Changes to a nanobody against human Galectin-12

Target, human Galectin-12 (LGALS12): MSQPSGGRAPGTRIYSWSCPTVMSPGEKLDPIPDSFILQPPVFHPVVPYVTTIFGGLHAGKMVMLQGVVPLDAHRFQVDFQCGCSLCPRPDIAFHFNPRFHTTKPHVICNTLHGGRWQREARWPHLALRRGSSFLILFLFGNEEVKVSVNGQHFLHFRYRLPLSHVDTLGIFGDILVEAVGFLNINPFVEGSREYPAGHPFLLMSPRLEVPCSHALPQGLSPGQVIIVRGLVLQEPKHFTVSLRDQAAHAPVTLRASFADRTLAWISRWGQKKLISAPFLFYPQRFFEVLLLFQEGGLKLALNGQGLGATSMNQQALEQLRELRISGSVQLYCVHS

Starting nanobody, numbered sequentially along the chain: QVQLQESGGGLVQPGGSLRLSCAASGFTFSEYSMYWVRQAPEKGLEWVSDIYSSGSDTYYKDSVKGRFTVSRDNAKNTLYLQMNSLKPEDAAQYYCARDSYEYPSGTKWFDPRGQGTQVTVSS

All structures here were computed, and every judgment about binding rests on a prediction rather than a measurement.

The first design made four swaps in CDR3: tyrosine 103 to tryptophan, proline 104 to tyrosine, lysine 108 to glutamate and proline 112 to tyrosine. The modelled interface improved, and this became the parent sequence. Trp103 kept the backbone hydrogen bond to the target's Gln77 and the packing against Gln77 and Phe172, while its larger ring also reached Tyr15 and Gly173. Position 104 left the target's Arg75 for Ile14, and two previously idle positions found partners, Tyr112 resting on Gly7 and Glu108 grazing Arg75. The nanobody also shifted on the target, so no single swap could be credited.

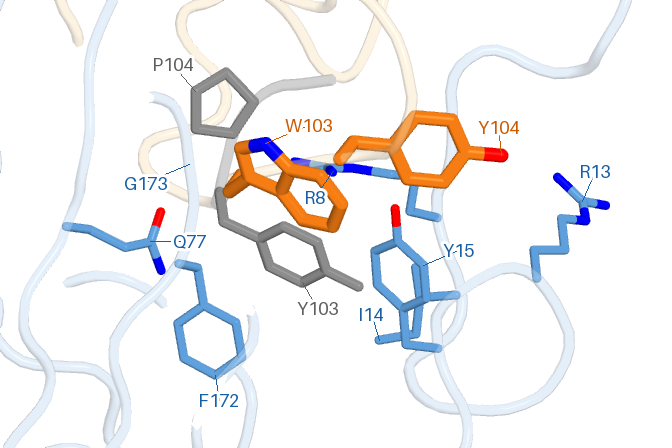
Tyrosine 103 to tryptophan and proline 104 to tyrosine, with the old binder laid onto the new pose, old side chains in gray, new ones in orange, and target residues including Ile14, Tyr15, Gln77 and Phe172 in blue. Here and below, any dashes link polar atoms that lie close in one sampled model; the text goes by what most predictions agree on, which may be fewer bonds.

Next came tyrosine 101 to leucine, also in CDR3. This design was expected to be a much weaker binder and was dropped. The tyrosine had lain against the target's His95, Ile108, Trp117 and Glu120, hydrogen bonding to Glu120 through its side chain and to His95 through its backbone. With leucine, the nanobody could not be placed reliably. Leucine has neither the flat ring nor the hydroxyl, which suggested that hydrophobicity alone was not enough here.

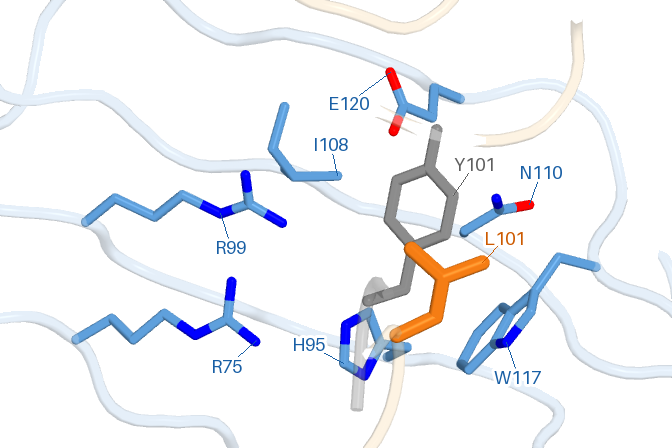
Tyrosine 101 to leucine, near the target's His95, Ile108, Trp117 and Glu120.

When tyrosine 59 to tryptophan in CDR2 was paired with tryptophan 103 to tyrosine, the modelled interface deteriorated, and the parent sequence stood. Trp59 still lay against the target's Thr102, His106 and Arg122, but lost Lys104 and the hydrogen bond to Arg122. Tyr103 gave up packing on the target's Tyr15 and Gln77, and the pose moved. The missing hydroxyl at 59 was a plausible cause, though either swap could have contributed.

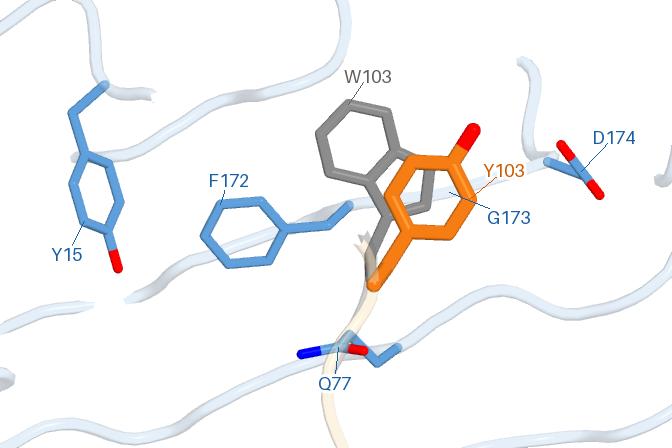
Tryptophan 103 to tyrosine, beside the target's Tyr15, Gln77, Phe172 and Gly173.

Tryptophan 103 to tyrosine was then combined with serine 54 to glutamate in CDR2 and lysine 65 to glutamate in the framework. Predicted binding was about the same, and none of the swaps was kept. Glu54 formed a salt bridge with the target's Arg119 where serine had found no lasting partner, while position 65 stayed out of contact. Tyr103 now sat against the target's Arg75, Gly173 and Asp174 and hydrogen bonded to Asp174. These new polar contacts may simply have offset the packing lost with the larger ring.

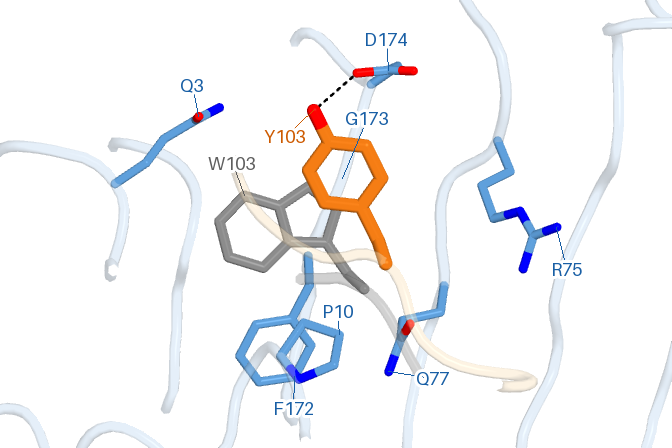
Tryptophan 103 to tyrosine, among the target's Arg75, Gln77, Gly173 and Asp174.

Another design joined tryptophan 103 to tyrosine with serine 105 to proline in CDR3. It was expected to be a stronger binder and became the parent sequence. The contacts did not explain why: Tyr103 kept only its backbone bond to the target's Gln77 and its packing on Gly173, and neither residue at 105 held on to the target. Proline restricts the backbone and may have steadied the loop, but it was not tested alone.

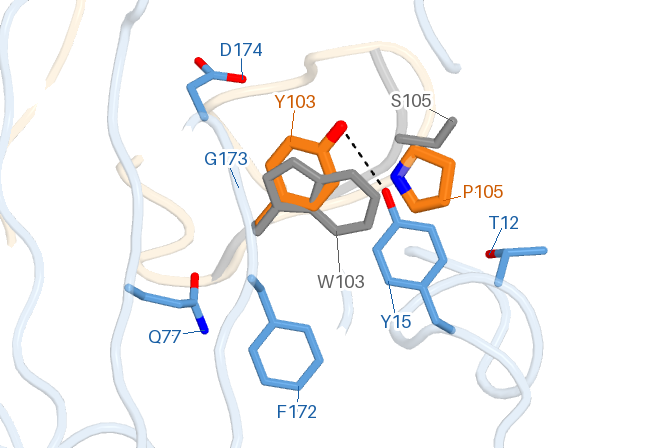
Tryptophan 103 to tyrosine and serine 105 to proline, with the target's Tyr15, Gln77, Phe172 and Gly173.

With tyrosine 52 to tryptophan in CDR2, the modelled interface deteriorated sharply, and the swap was discarded. Tyr52 had fitted against the target's Ile108, Glu120 and Arg122 and hydrogen bonded to the backbone of the latter two. Tryptophan lost those bonds and lay against His106, Arg122 and Pro124. The nanobody shifted, and although the target's Arg122 found new partners, it lost its salt bridge to the binder's Asp57 and its hydrogen bond to Tyr59. A bulkier ring without a hydroxyl apparently could not sustain this network.

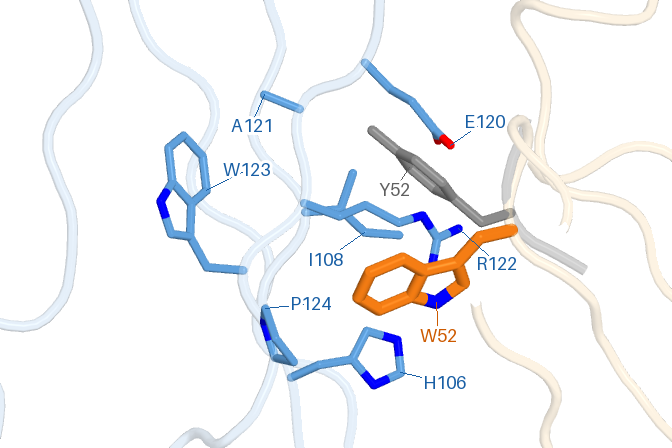
Tyrosine 52 to tryptophan, near the target's His106, Ile108, Glu120, Arg122 and Pro124.

Two CDR1 swaps followed, threonine 28 to aspartate and tyrosine 35 to glutamine. The result was expected to be a far weaker binder, so neither was carried forward. Position 28 only brushed the target's Arg116 either way. Tyr35, however, had hydrogen bonded to the target's Arg75 and Arg99, whereas the shorter glutamine scarcely reached Arg75. The pose changed, and the binder's Ser33 and Tyr52 lost bonds to the target's Glu120. Losing the tyrosine seemed the likelier cause, although the swaps were not separated.

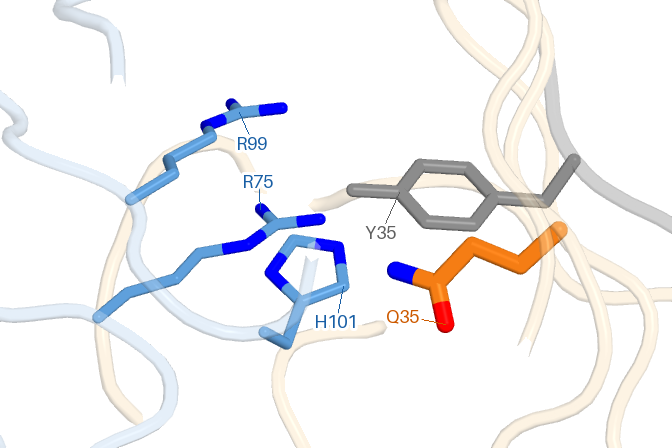
Tyrosine 35 to glutamine, with the target's Arg75, Arg99 and His101.

Back in CDR3, tyrosine 104 to serine, threonine 107 to lysine and tyrosine 112 to valine together left the modelled interface about as good as before, and the parent sequence was retained. By now Tyr104 had no persistent partner, nor did Thr107, and Tyr112 merely skimmed the target's Gly7. None of the replacements engaged the target, consistent with these positions contributing little.

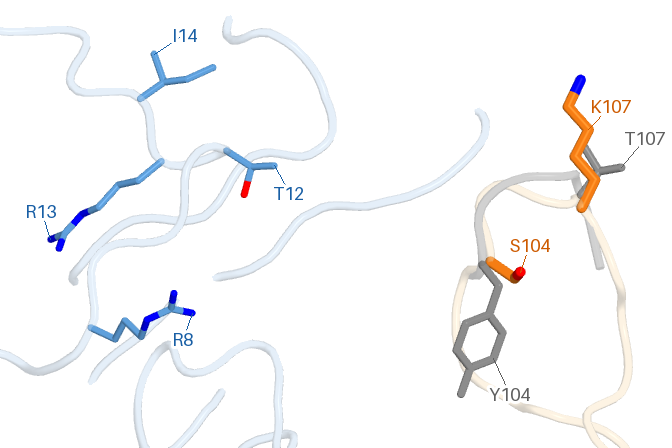
Tyrosine 104 to serine and threonine 107 to lysine, with the target's Arg8, Thr12, Arg13 and Ile14.

Tyrosine 103 to tryptophan was then tried alone. The modelled interface probably deteriorated, and tyrosine stayed. Tryptophan added packing on the target's Phe172 but lost the backbone bond to Gln77, and in the shifted pose the binder's Ser100 traded its backbone bond to the target's Trp117 for one to Arg75. Tryptophan had kept the Gln77 bond when residue 105 was serine, so the proline-containing loop may have accommodated it less readily.

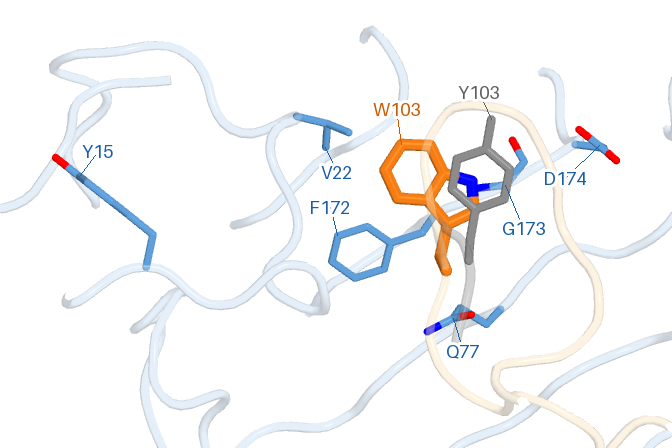
Tyrosine 103 to tryptophan, beside the target's Gln77, Phe172 and Gly173.

On its own, threonine 107 to lysine made no appreciable difference to predicted binding and was not adopted. Neither side chain at this CDR3 position made lasting contact with the target, so the added charge presumably had little to act on.

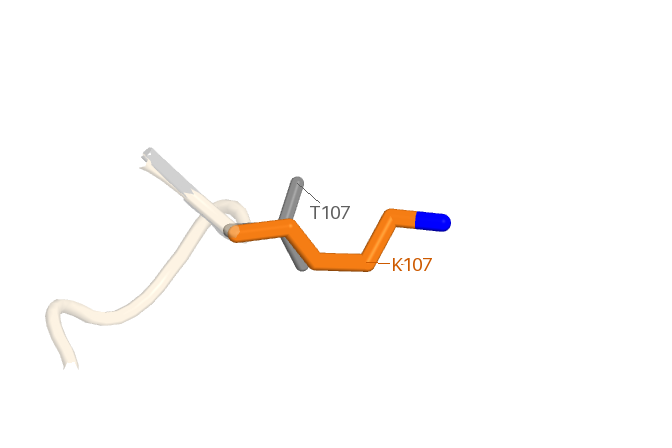
Threonine 107 to lysine, with no target residue close enough to draw.

The next design combined threonine 28 to glutamate and serine 30 to aspartate in CDR1 with tyrosine 112 to valine. Expected to be a slightly stronger binder, it became the parent sequence. Where Ser30 had been unengaged, Asp30 made a salt bridge and a backbone hydrogen bond to the target's Arg119, and the neighbouring binder residue Glu31 gained a main-chain bond to the target's Glu120. Glu28 only grazed the target's Arg116, as threonine had, and Val112 lost a faint contact with Gly7. An acid facing Arg119 was the most natural explanation, though that swap was not isolated.

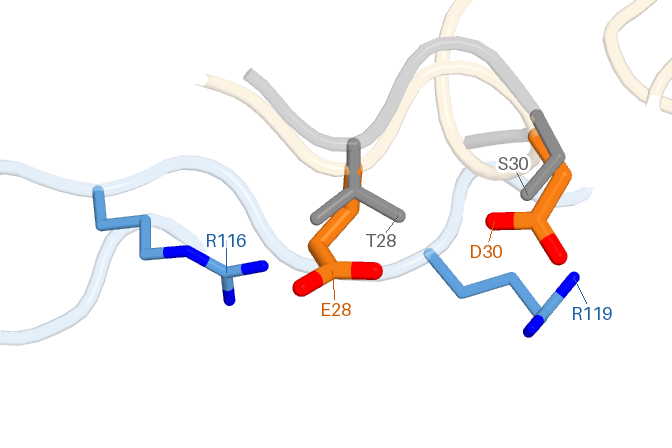
Serine 30 to aspartate and threonine 28 to glutamate, with the target's Arg116 and Arg119.

Glutamate 28 to threonine and glutamate 31 to aspartate in CDR1 came with glutamate 108 to asparagine in CDR3. The modelled interface neither improved nor deteriorated, and the parent sequence remained. Thr28 lost its slight touch on the target's Arg116. The shorter Asp31 kept the salt bridge to the target's Arg119 and the backbone bond to Glu120, but no longer bridged to Arg116. Asn108, unlike the glutamate, met the target's Ser5 and hydrogen bonded to Gly6. That N-terminal stretch may be too flexible to offer much, or gains and losses may have cancelled.

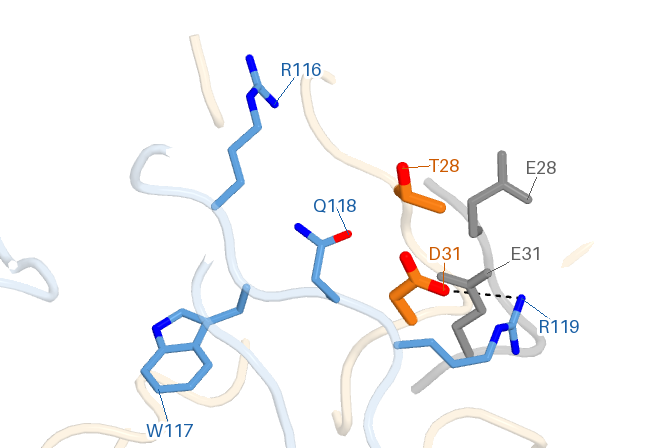
Glutamate 31 to aspartate and glutamate 28 to threonine, near the target's Arg116, Gln118 and Arg119.

Pairing glutamate 28 to threonine with tyrosine 104 to tryptophan left predicted binding essentially level, and both swaps were set aside. This time Thr28 hydrogen bonded to the target's Arg116, and Trp104 leaned on the target's Tyr15, where tyrosine had only brushed Arg89. The target's Arg75 gained hydrogen bonds to CDR3 but lost its bond to the binder's Tyr35. The extra contacts brought no evident benefit.

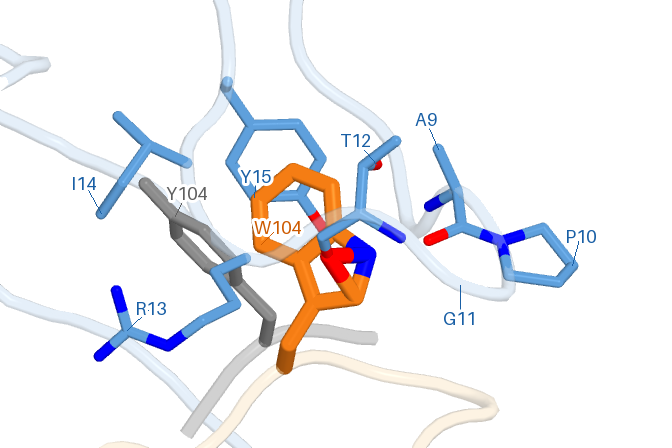
Tyrosine 104 to tryptophan, alongside target residues Ala9 through Tyr15.

Phenylalanine 110 to tyrosine, in CDR3, was expected to give neither a stronger nor a weaker binder and was not kept. Neither ring engaged the target steadily, so the hydroxyl apparently had no partner there, and contacts gained elsewhere in the loop did not change the outcome.

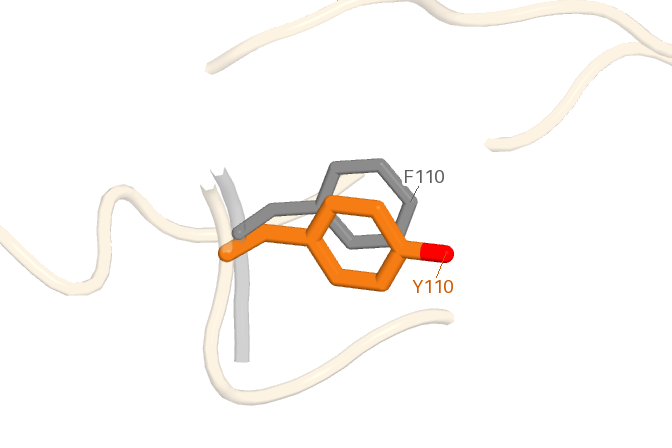
Phenylalanine 110 to tyrosine, with no target residue near enough to show.

The best design overall was therefore the one that introduced Asp30, and it was expected to be a much stronger binder than the starting nanobody, with a confidently modelled interface. It differed from the start in carrying Glu28, Asp30, Tyr104, Pro105, Glu108 and Val112.

Its sequence: QVQLQESGGGLVQPGGSLRLSCAASGFEFDEYSMYWVRQAPEKGLEWVSDIYSSGSDTYYKDSVKGRFTVSRDNAKNTLYLQMNSLKPEDAAQYYCARDSYEYYPGTEWFDVRGQGTQVTVSS

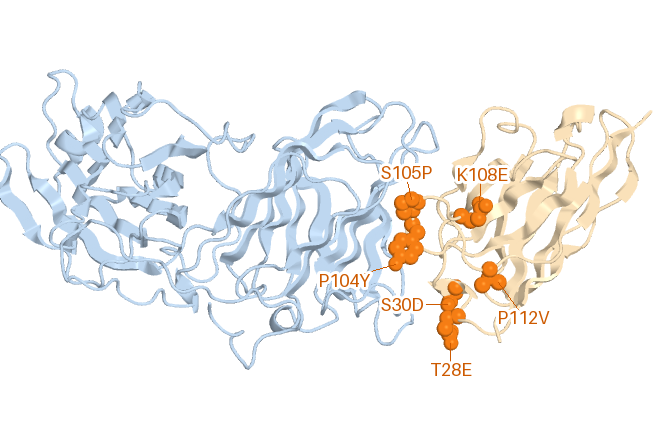
The whole final complex, with the target in pale blue, the binder in pale orange and the side chains that differ from the start as orange spheres.

Taken together, the predictions favored a binder with a core of tyrosines, whose rings could pack while their hydroxyls made hydrogen bonds. Tyr101 against the target's His95, Ile108, Trp117 and Glu120, and Tyr52 along the target's Glu120 to Arg122, had the clearest support. Tyr35 and Tyr59 also appeared important, although each was changed only alongside another swap. Tyrosine was probably preferable at 103, by the target's Gln77, when proline occupied 105.

Around that core, the favored design set acids against the target's arginines: Asp30 and Glu31 at Arg119, Glu31 also at Arg116, Asp57 at Arg122, Asp99 at Arg75 and Arg99, and Glu102 at Arg89. An extra salt bridge did not guarantee a gain, and binder positions 28, 104, 107, 108, 110 and 112 seemed fairly tolerant. The predictions argued against replacing the core tyrosines, whether with smaller side chains or with the added bulk of tryptophan.